# Fitting an antibody to a helical patch on YdaS

The site on the YdaS antitoxin, from the YdaST toxin-antitoxin system of Commensalibacter, poses a problem of mixed chemistry. Its mostly helical surface sets greasy isoleucines and leucines beside serines and glutamates. A binder has to cover nonpolar surface while leaving polar groups with water or a suitable partner.

Target sequence: MIEKFILLCSLYCEYKKISASTLSNRVLNNGSTLKKIIAGDSSMTYRKLQEAIKWLSDHWPEDQQWPDYIERPKERVEG

Starting antibody Fv, heavy (VH) and light (VL): VH: QVQLVQSGAEVKKPGASVKVSCKAFGYTFTNYYIHWVRQAPGQGLEWVGWINPNSGETNYAQKFQGRVTMTRDTSISTAYMELSRLRSDDTAVYYCARSSKYISAFAIWGQGTMVTVSS VL: DIQMTQSPSSVSASVGDRVTIACRASESIGPRLNWYQQRPGKAPQLLIYAAVFLQSGVPSRFSGSGSGTDFTLTINSLQPEDFATYYCQQFESEYLTFGGGTKLEIK

This is the structural model for those sequences.
């Protein structure tokens, strides 16, 4: 799952023309966290990872296709 | 200080074998893949294969299938590449390089080992 | 196998110039592309991973762009230490491949 998240982040940064630190701030609330995760120097809980991928899905550019090799998260309804 | 330190230069005759070592320092050896990449004099980079030091699993470029064997000794954090039935066009610098299990990007490289194959 | 074609094969430029190097994959690789710099007599060094991410310790004048089949490496305000050979490398396939290299020379 982390590999898929890294690939989504790369596509998002390319499509939006933003830096890794900018995306890291938006998704992970810290500009350096994404770089550390990619390097293997930091980890994420499964819940945080799912939330980050959900954020990318919700904010994905409308004119760009979500990668067909990555399952796009569906809205989870919890009472 | 993460680093990879390789064995010294080798001179071989055609038909012989060579075994190059790559010792890892400063990190948990079994958590990362070791790749081997070679470069003939004046030429570009050519991927040879990888080994997962944790499992011993390997993957070799089709060109080297049947001639290359990659192994490791986890007790001394060392990976090995052995190339058999050497030919003159195997003359190259052989590098080991580390990648994460997430993406195959080589952030850490050994210093290279020159292997010269001549009659 | 996925073939990686770099262009140009060599380029002459001056200190302070902006240089762009291209890499094209024979099939779509998504963002699965890395860039390396190799100075003469040295091991390659990772510059950019996953098309757009700058490796730690690499100067910000380097940037990567692209996805799919067409990728670029850009060097803003070329410095003397940037005269080297540059390689792209894909990791979509289980068999990794490098581009043929682009040699950046002093004009």
């Amino acid at each position: 799952m982390i590999e898929k998240f890294i690939l989504l982040c790369s596509l998002y940064c390319e499509y939006k023309k933003i830096s890794a630190s900018t995306l890291s701030n938006r998704v992970l609330n810290n500009g350096s966290t994404l770089k550390k995760i990619i390097a293997g120097d930091s980890s994420m809980t499964y819940r945080k990872l799912q939330e980050a991928i959900k954020w990318l899905s919700d904010h994905w550019p409308e004119d760009q296709q979500w990668p067909d090799y990555i399952e796009r998260p569906k809205e989870r309804v919890e009472g | 200080q993460v680093q990879l330190v390789q064995s010294g230069a080798e001179v071989k005759k055609p038909g012989a074998s060579v075994k190059v070592s790559c010792k890892a320092f400063g990190y948990t050896f079994t958590n990362y893949y070791i790749h081997w990449v070679r470069q003939a004099p004046g030429q570009g980079l050519e991927w040879v294969g990888w080994i997962n030091p944790n499992s011993g699993e390997t993957n070799y470029a089709q060109k080297f299938q049947g001639r290359v064997t990659m192994t490791r000794d986890t007790s001394i954090s060392t990976a090995y590449m052995e190339l058999s039935r050497l030919r003159s066009d195997d003359t190259a610098v052989y590098y080991c390089a580390r990648s994460s299990k997430y993406i195959s990007a080589f952030a850490i490289w050994g210093q290279g080992t020159m292997v010269t194959v001549s009659s | 196998d996925i073939q990686m074609t770099q262009s140009p094969s060599s380029v002459s430029a001056s200190v302070g110039d902006r240089v762009t190097i291209a890499c094209r994959a024979s099939e779509s690789i998504g963002p699965r592309l890395n860039w390396y710099q190799q100075r003469p007599g040295k091991a390659p060094q990772l510059l950019i991973y996953a098309a757009v991410f700058l490796q730690s310790g690499v100067p910000s004048r380097f940037s990567g762009s692209g996805s799919g089949t067409d990728f670029t490496l850009t060097i803003n305000s070329l410095q003397p230490e940037d005269f080297a050979t540059y390689y792209c490398q894909q990791f979509e396939s289980e068999y990794l491949t490098f581009g043929g290299g682009t040699k950046l020379e002093i004009k």

All structures and outcomes here are a model's plausible estimates; none is measured. Numbering is sequential along each chain. Each candidate is made from, and compared with, the best design so far, called the parent.

## Candidate 1

Problem: What does heavy I103V in CDR-H3 do together with light G30A in CDR-L1?

Solution: Predicted binding is weaker. Heavy I103 grazes target I6 and I38, whereas valine settles against I6. Light position 30 still only brushes target Y69, and light R32 gains a salt bridge to target E3. These contacts do not explain the decline.

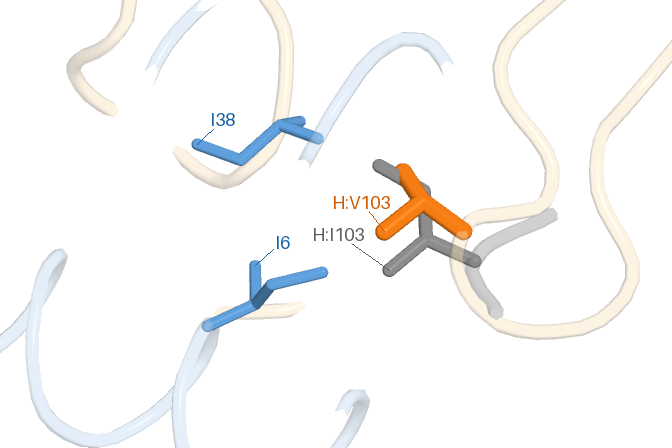
Heavy I103V near target I6 and I38, with the old side chain gray, the new one orange and target residues blue. In every panel, a dashed line is a polar contact in that particular model; some don't hold up in repeat predictions, and the text doesn't count them.

## Candidate 2

Problem: How does light V52S/F53T in CDR-L2 fare?

Solution: It is expected to be a much weaker binder. In the parent, light V52 rests on target S10, and light F53 spans target C9, S10, A20 and I38. The model cannot place the mutant reliably. Small polar side chains probably cover this largely nonpolar patch poorly.

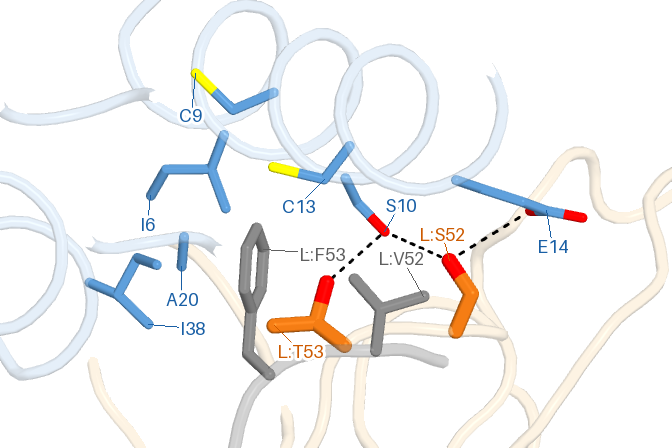
Light V52S/F53T with target C9, S10, A20 and I38.

## Candidate 3

Problem: What follows from heavy Y102G in CDR-H3 with light V52I?

Solution: Predicted binding is about the same, so the parent stays. Glycine gives up the tyrosine's packing on target I2 and I6, while isoleucine reaches beyond target S10 to C13 and E14. Light S65 loses its hydrogen bond to target E14, but light F53 gains target I6. Gains and losses may cancel.

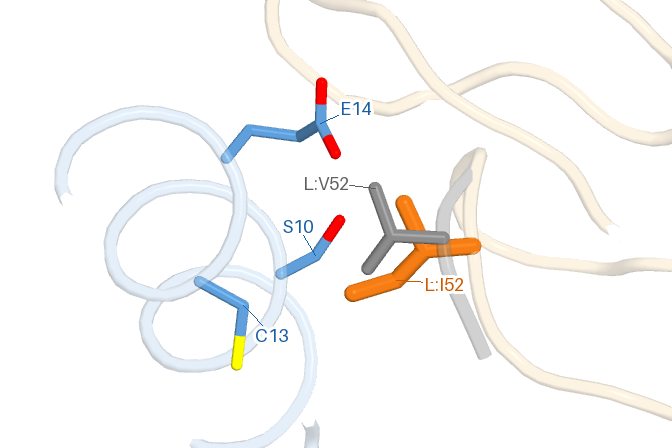
Light V52I beside target S10, C13 and E14.

## Candidate 4

Problem: Does light Y95F in CDR-L3 matter?

Solution: It is predicted to be harmless, and is not kept. Neither ring touches the target steadily, so the hydroxyl seems dispensable. A new hydrogen bond from heavy Y32 to the target G40 backbone brings no evident advantage.

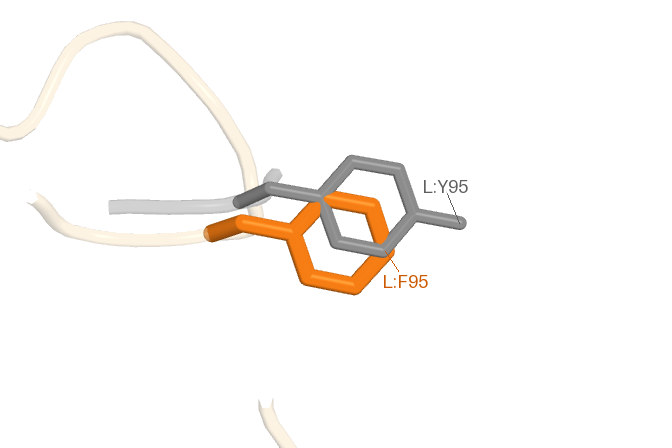
Light Y95F, with no target residue near enough to draw.

## Candidate 5

Problem: What about light E94T/Y95P in the same loop?

Solution: The pair is expected neither to help nor to hurt, and is dropped. Neither position has a lasting target contact before or after, which may be why losing a charge and a ring matters so little.

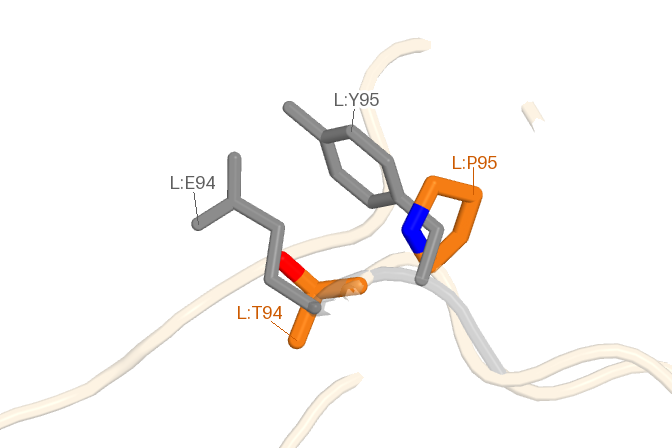
Light E94T/Y95P, with no target residue in drawing range.

## Candidate 6

Problem: How does heavy Y102H combine with light R32Y in CDR-L1?

Solution: This candidate is far less likely to bind, by the model. Heavy Y102 ordinarily lies against target I2 and I6, and light R32 against target L7. The mutant has no dependable bound structure, and either mutation could be responsible.

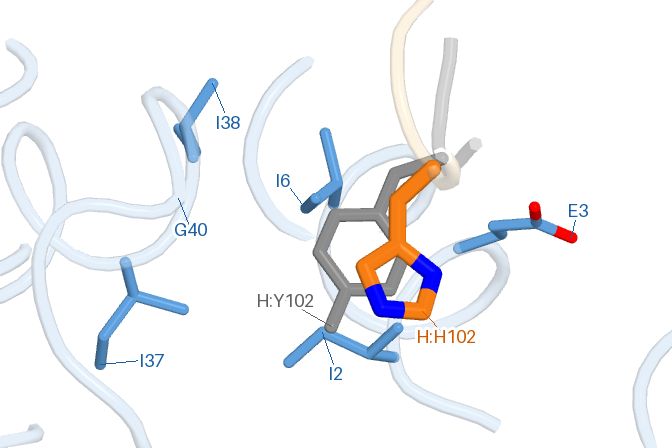
Heavy Y102H with target I2, E3 and I6.

## Candidate 7

Problem: What is the effect of light Y49W/F53L, spanning the framework and CDR-L2?

Solution: It is predicted to be very harmful. Both original rings lean on target I38, and the mutant's placement is uncertain. Tryptophan may crowd the site, or leucine may fail to match phenylalanine's broad coverage.

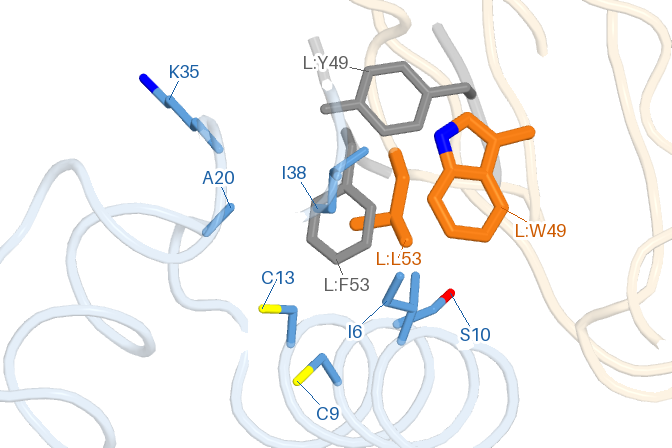
Light Y49W/F53L with target C9, S10, A20 and I38.

## Candidate 8

Problem: What does light A50N in CDR-L2 do alone?

Solution: Predicted binding is much weaker, and no convincing complex emerges. Light A50 hydrogen-bonds through its backbone to target S10. Such a close approach probably leaves too little room for a larger, polar side chain.

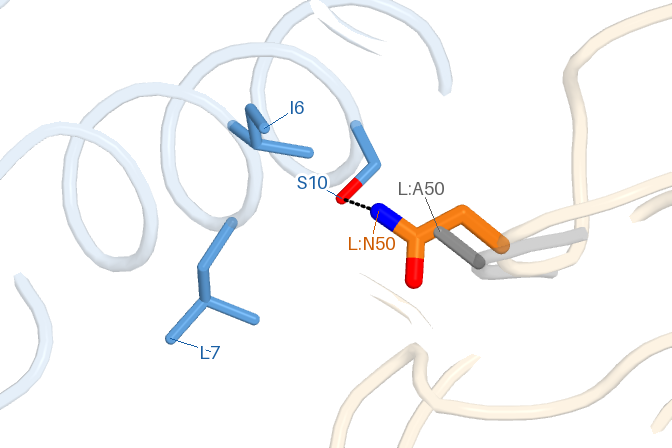
Light A50N near target I6, L7 and S10.

## Candidate 9

Problem: How does the neighbouring mutation, light A51E, fare?

Solution: It is expected to hurt. Alanine only skims target S10, while glutamate puts a negative charge near target E14, which loses its hydrogen bond to light S65. Repulsion plausibly outweighs the new polar contacts made by heavy Y32 and light R32.

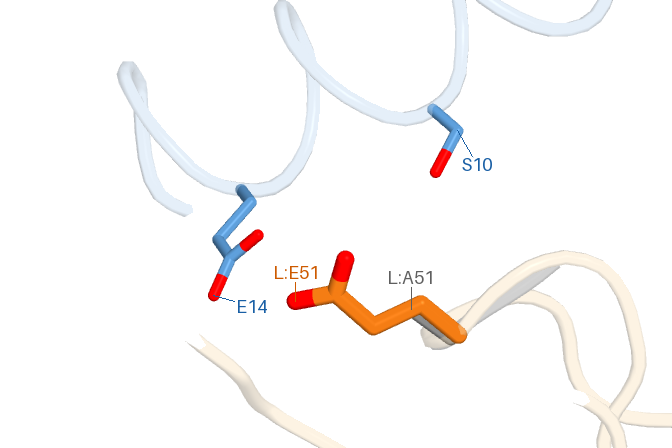
Light A51E beside target S10 and E14.

## Candidate 10

Problem: What happens with heavy Y33K in CDR-H1?

Solution: Predicted binding is much stronger, and this becomes the parent. Neither tyrosine nor lysine contacts the target steadily. Elsewhere, heavy Y102 gains packing on target E3, and light F91 on target L7. The benefit may be indirect, through loop shape or attraction to the site's acidic residues; the contacts do not settle it.

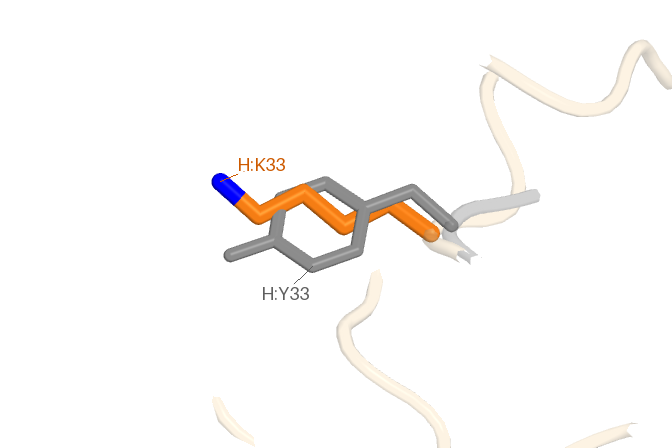
Heavy Y33K, with no target residue close enough to show.

## Candidate 11

Problem: What does light P31V/R32Y do in CDR-L1?

Solution: It is expected to hurt badly, and the model finds no trustworthy arrangement. In the parent, light P31 covers target L7, S10 and L11, with light R32 also on target L7. Light R32Y is a suspect because candidate 6 shares it, but neither candidate isolates it.

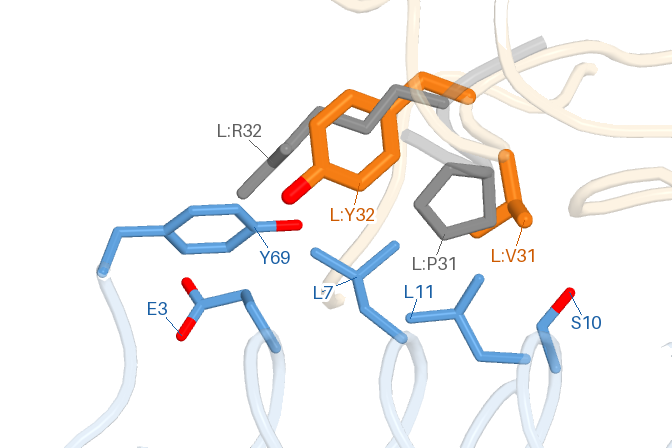
Light P31V/R32Y with target E3, L7, S10 and L11.

## Candidate 12

Problem: How does heavy S100F/Y102H in CDR-H3 compare?

Solution: Predicted binding is essentially unchanged, and the parent stays. Phenylalanine reaches target I38 and A39, where serine has no steady contact. Histidine keeps target I2 and I6 but loses E3. It is tolerated in this setting, although the added packing could mask a cost.

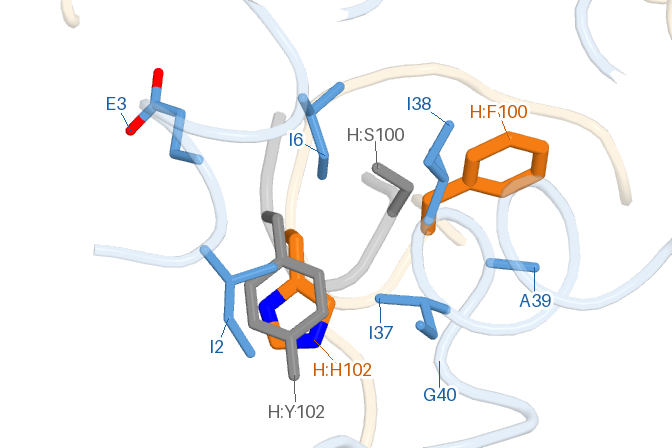
Heavy S100F/Y102H with target I2, I6, I38 and A39.

## Candidate 13

Problem: What comes of heavy S104T in CDR-H3 with light A51M?

Solution: The pair is predicted to be helpful, and both mutations join the parent. Methionine lies against target E14, although light G66 loses its backbone hydrogen bond there. Unlike glutamate, it can presumably approach without repulsion. Heavy position 104 makes no steady contact either way, but may still contribute.

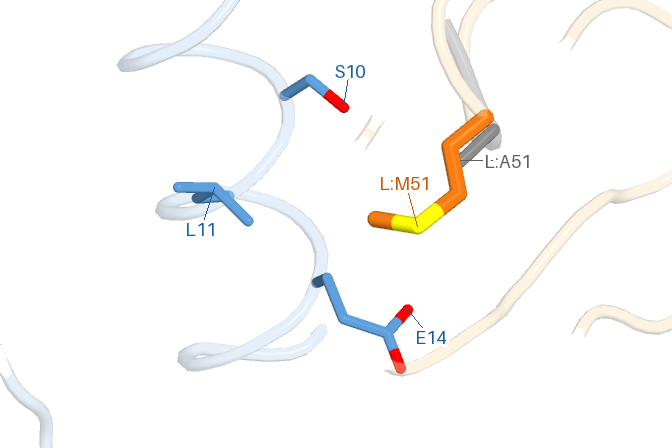
Light A51M beside target S10, L11 and E14.

## Candidate 14

Problem: What is the result of heavy Y102F with light V52F?

Solution: This is expected to be a weaker binder. Heavy F102 retains target I2 and I6. Light F52 adds target C13, but light P31 loses its packing on target S10. The bulky ring may displace its neighbours, though the missing tyrosine hydroxyl could also matter.

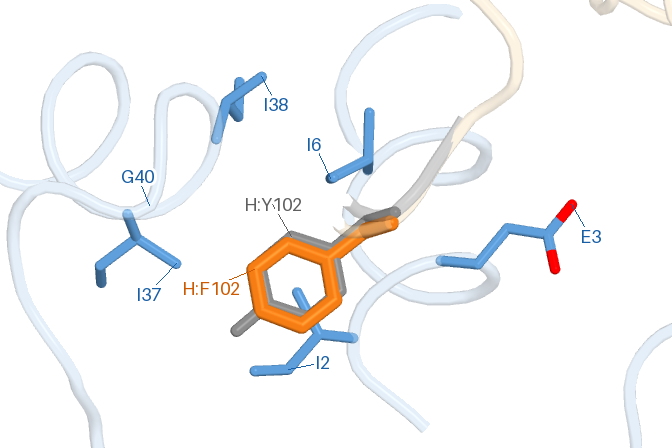
Heavy Y102F with target I2, I6 and G40.

## Candidate 15

Problem: How does heavy I103N fare with light V52L?

Solution: The candidate is less likely to bind, by the model. Heavy position 103 trades a faint contact with target E3 for faint ones with I6, L7 and I38, nonpolar company that may suit asparagine poorly. Leucine adds target C13 and E14, so wider contact does not guarantee improvement.

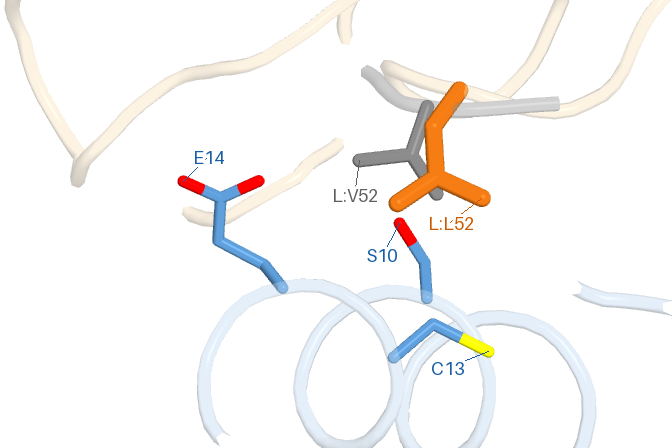
Light V52L near target S10, C13 and E14.

## Candidate 16

Problem: What does light R32Q/F53H change?

Solution: It is predicted to be harmful. Glutamine keeps target L7 but removes a positive charge. Histidine hydrogen-bonds to target S10 and retains A20, yet lets go of C9 and I38. The new bond and extra CDR-H3 packing apparently fail to compensate.

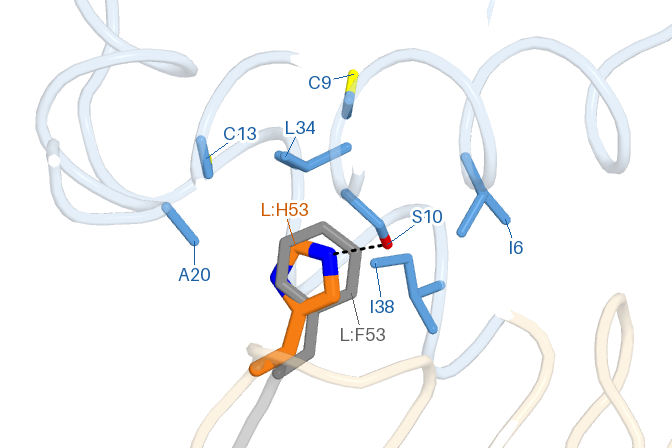
Light F53H with target C9, S10, A20 and I38.

## Candidate 17

Problem: What follows from heavy S100M with light Y49L?

Solution: The pair is expected to help, and both mutations are kept. Methionine gives heavy position 100 a contact with target A39, while leucine preserves packing on target I38. Heavy Y102 gains target G40 and a hydrogen bond to S43, and heavy I103 settles on target I6. A better-seated CDR-H3 may explain the gain, though neither mutation is tested alone.

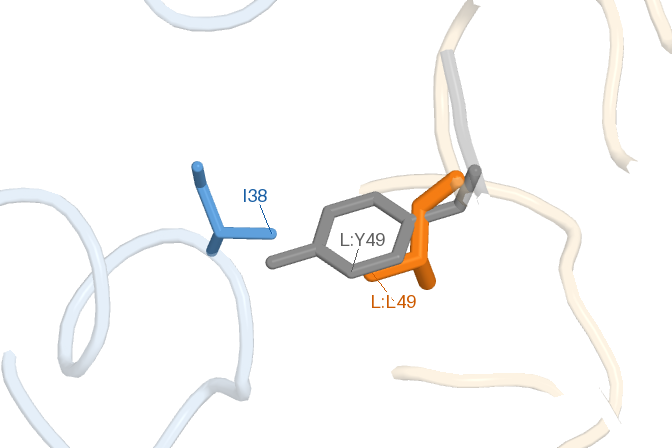
Light Y49L beside target I38.

## What this target wants

The best design is candidate 17, carrying heavy Y33K/S100M/S104T and light Y49L/A51M. Its predicted binding is much stronger than that of the starting antibody, and the model is confident in its interface.

Final sequence: VH: QVQLVQSGAEVKKPGASVKVSCKAFGYTFTNYKIHWVRQAPGQGLEWVGWINPNSGETNYAQKFQGRVTMTRDTSISTAYMELSRLRSDDTAVYYCARSMKYITAFAIWGQGTMVTVSS VL: DIQMTQSPSSVSASVGDRVTIACRASESIGPRLNWYQQRPGKAPQLLILAMVFLQSGVPSRFSGSGSGTDFTLTINSLQPEDFATYYCQQFESEYLTFGGGTKLEIK

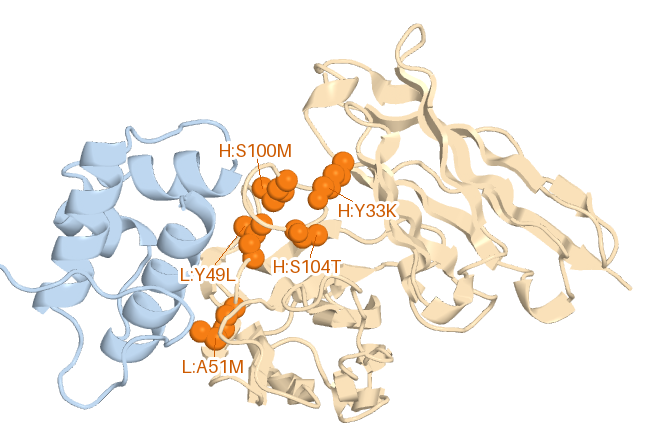
The whole final complex, with the target pale blue, the binder pale orange and side chains that differ from the start as orange spheres.

The predictions favor a close fit around target S10: an aromatic light F53 over the nonpolar patch, a small light A50 making its backbone hydrogen bond, and a compact light V52. They also favor keeping light P31 and R32 against target L7, with the arginine forming a salt bridge to target E3. Near target E14, an uncharged light M51 and the hydrogen bond from light S65 fit well, and light L49 suffices against target I38.

On the heavy chain, the model favors K33, the only gain traced to a single mutation. The best design also sets nonpolar heavy M100 on target A39 and heavy Y102 and I103 on target I6, although heavy position 102 accepts other residues in some combinations.

The clearest things to avoid, by these predictions, are asparagine at light position 50 and a negative charge at light 51. Replacing light F53 or R32 also looks unfavorable, though that evidence comes entirely from paired mutations.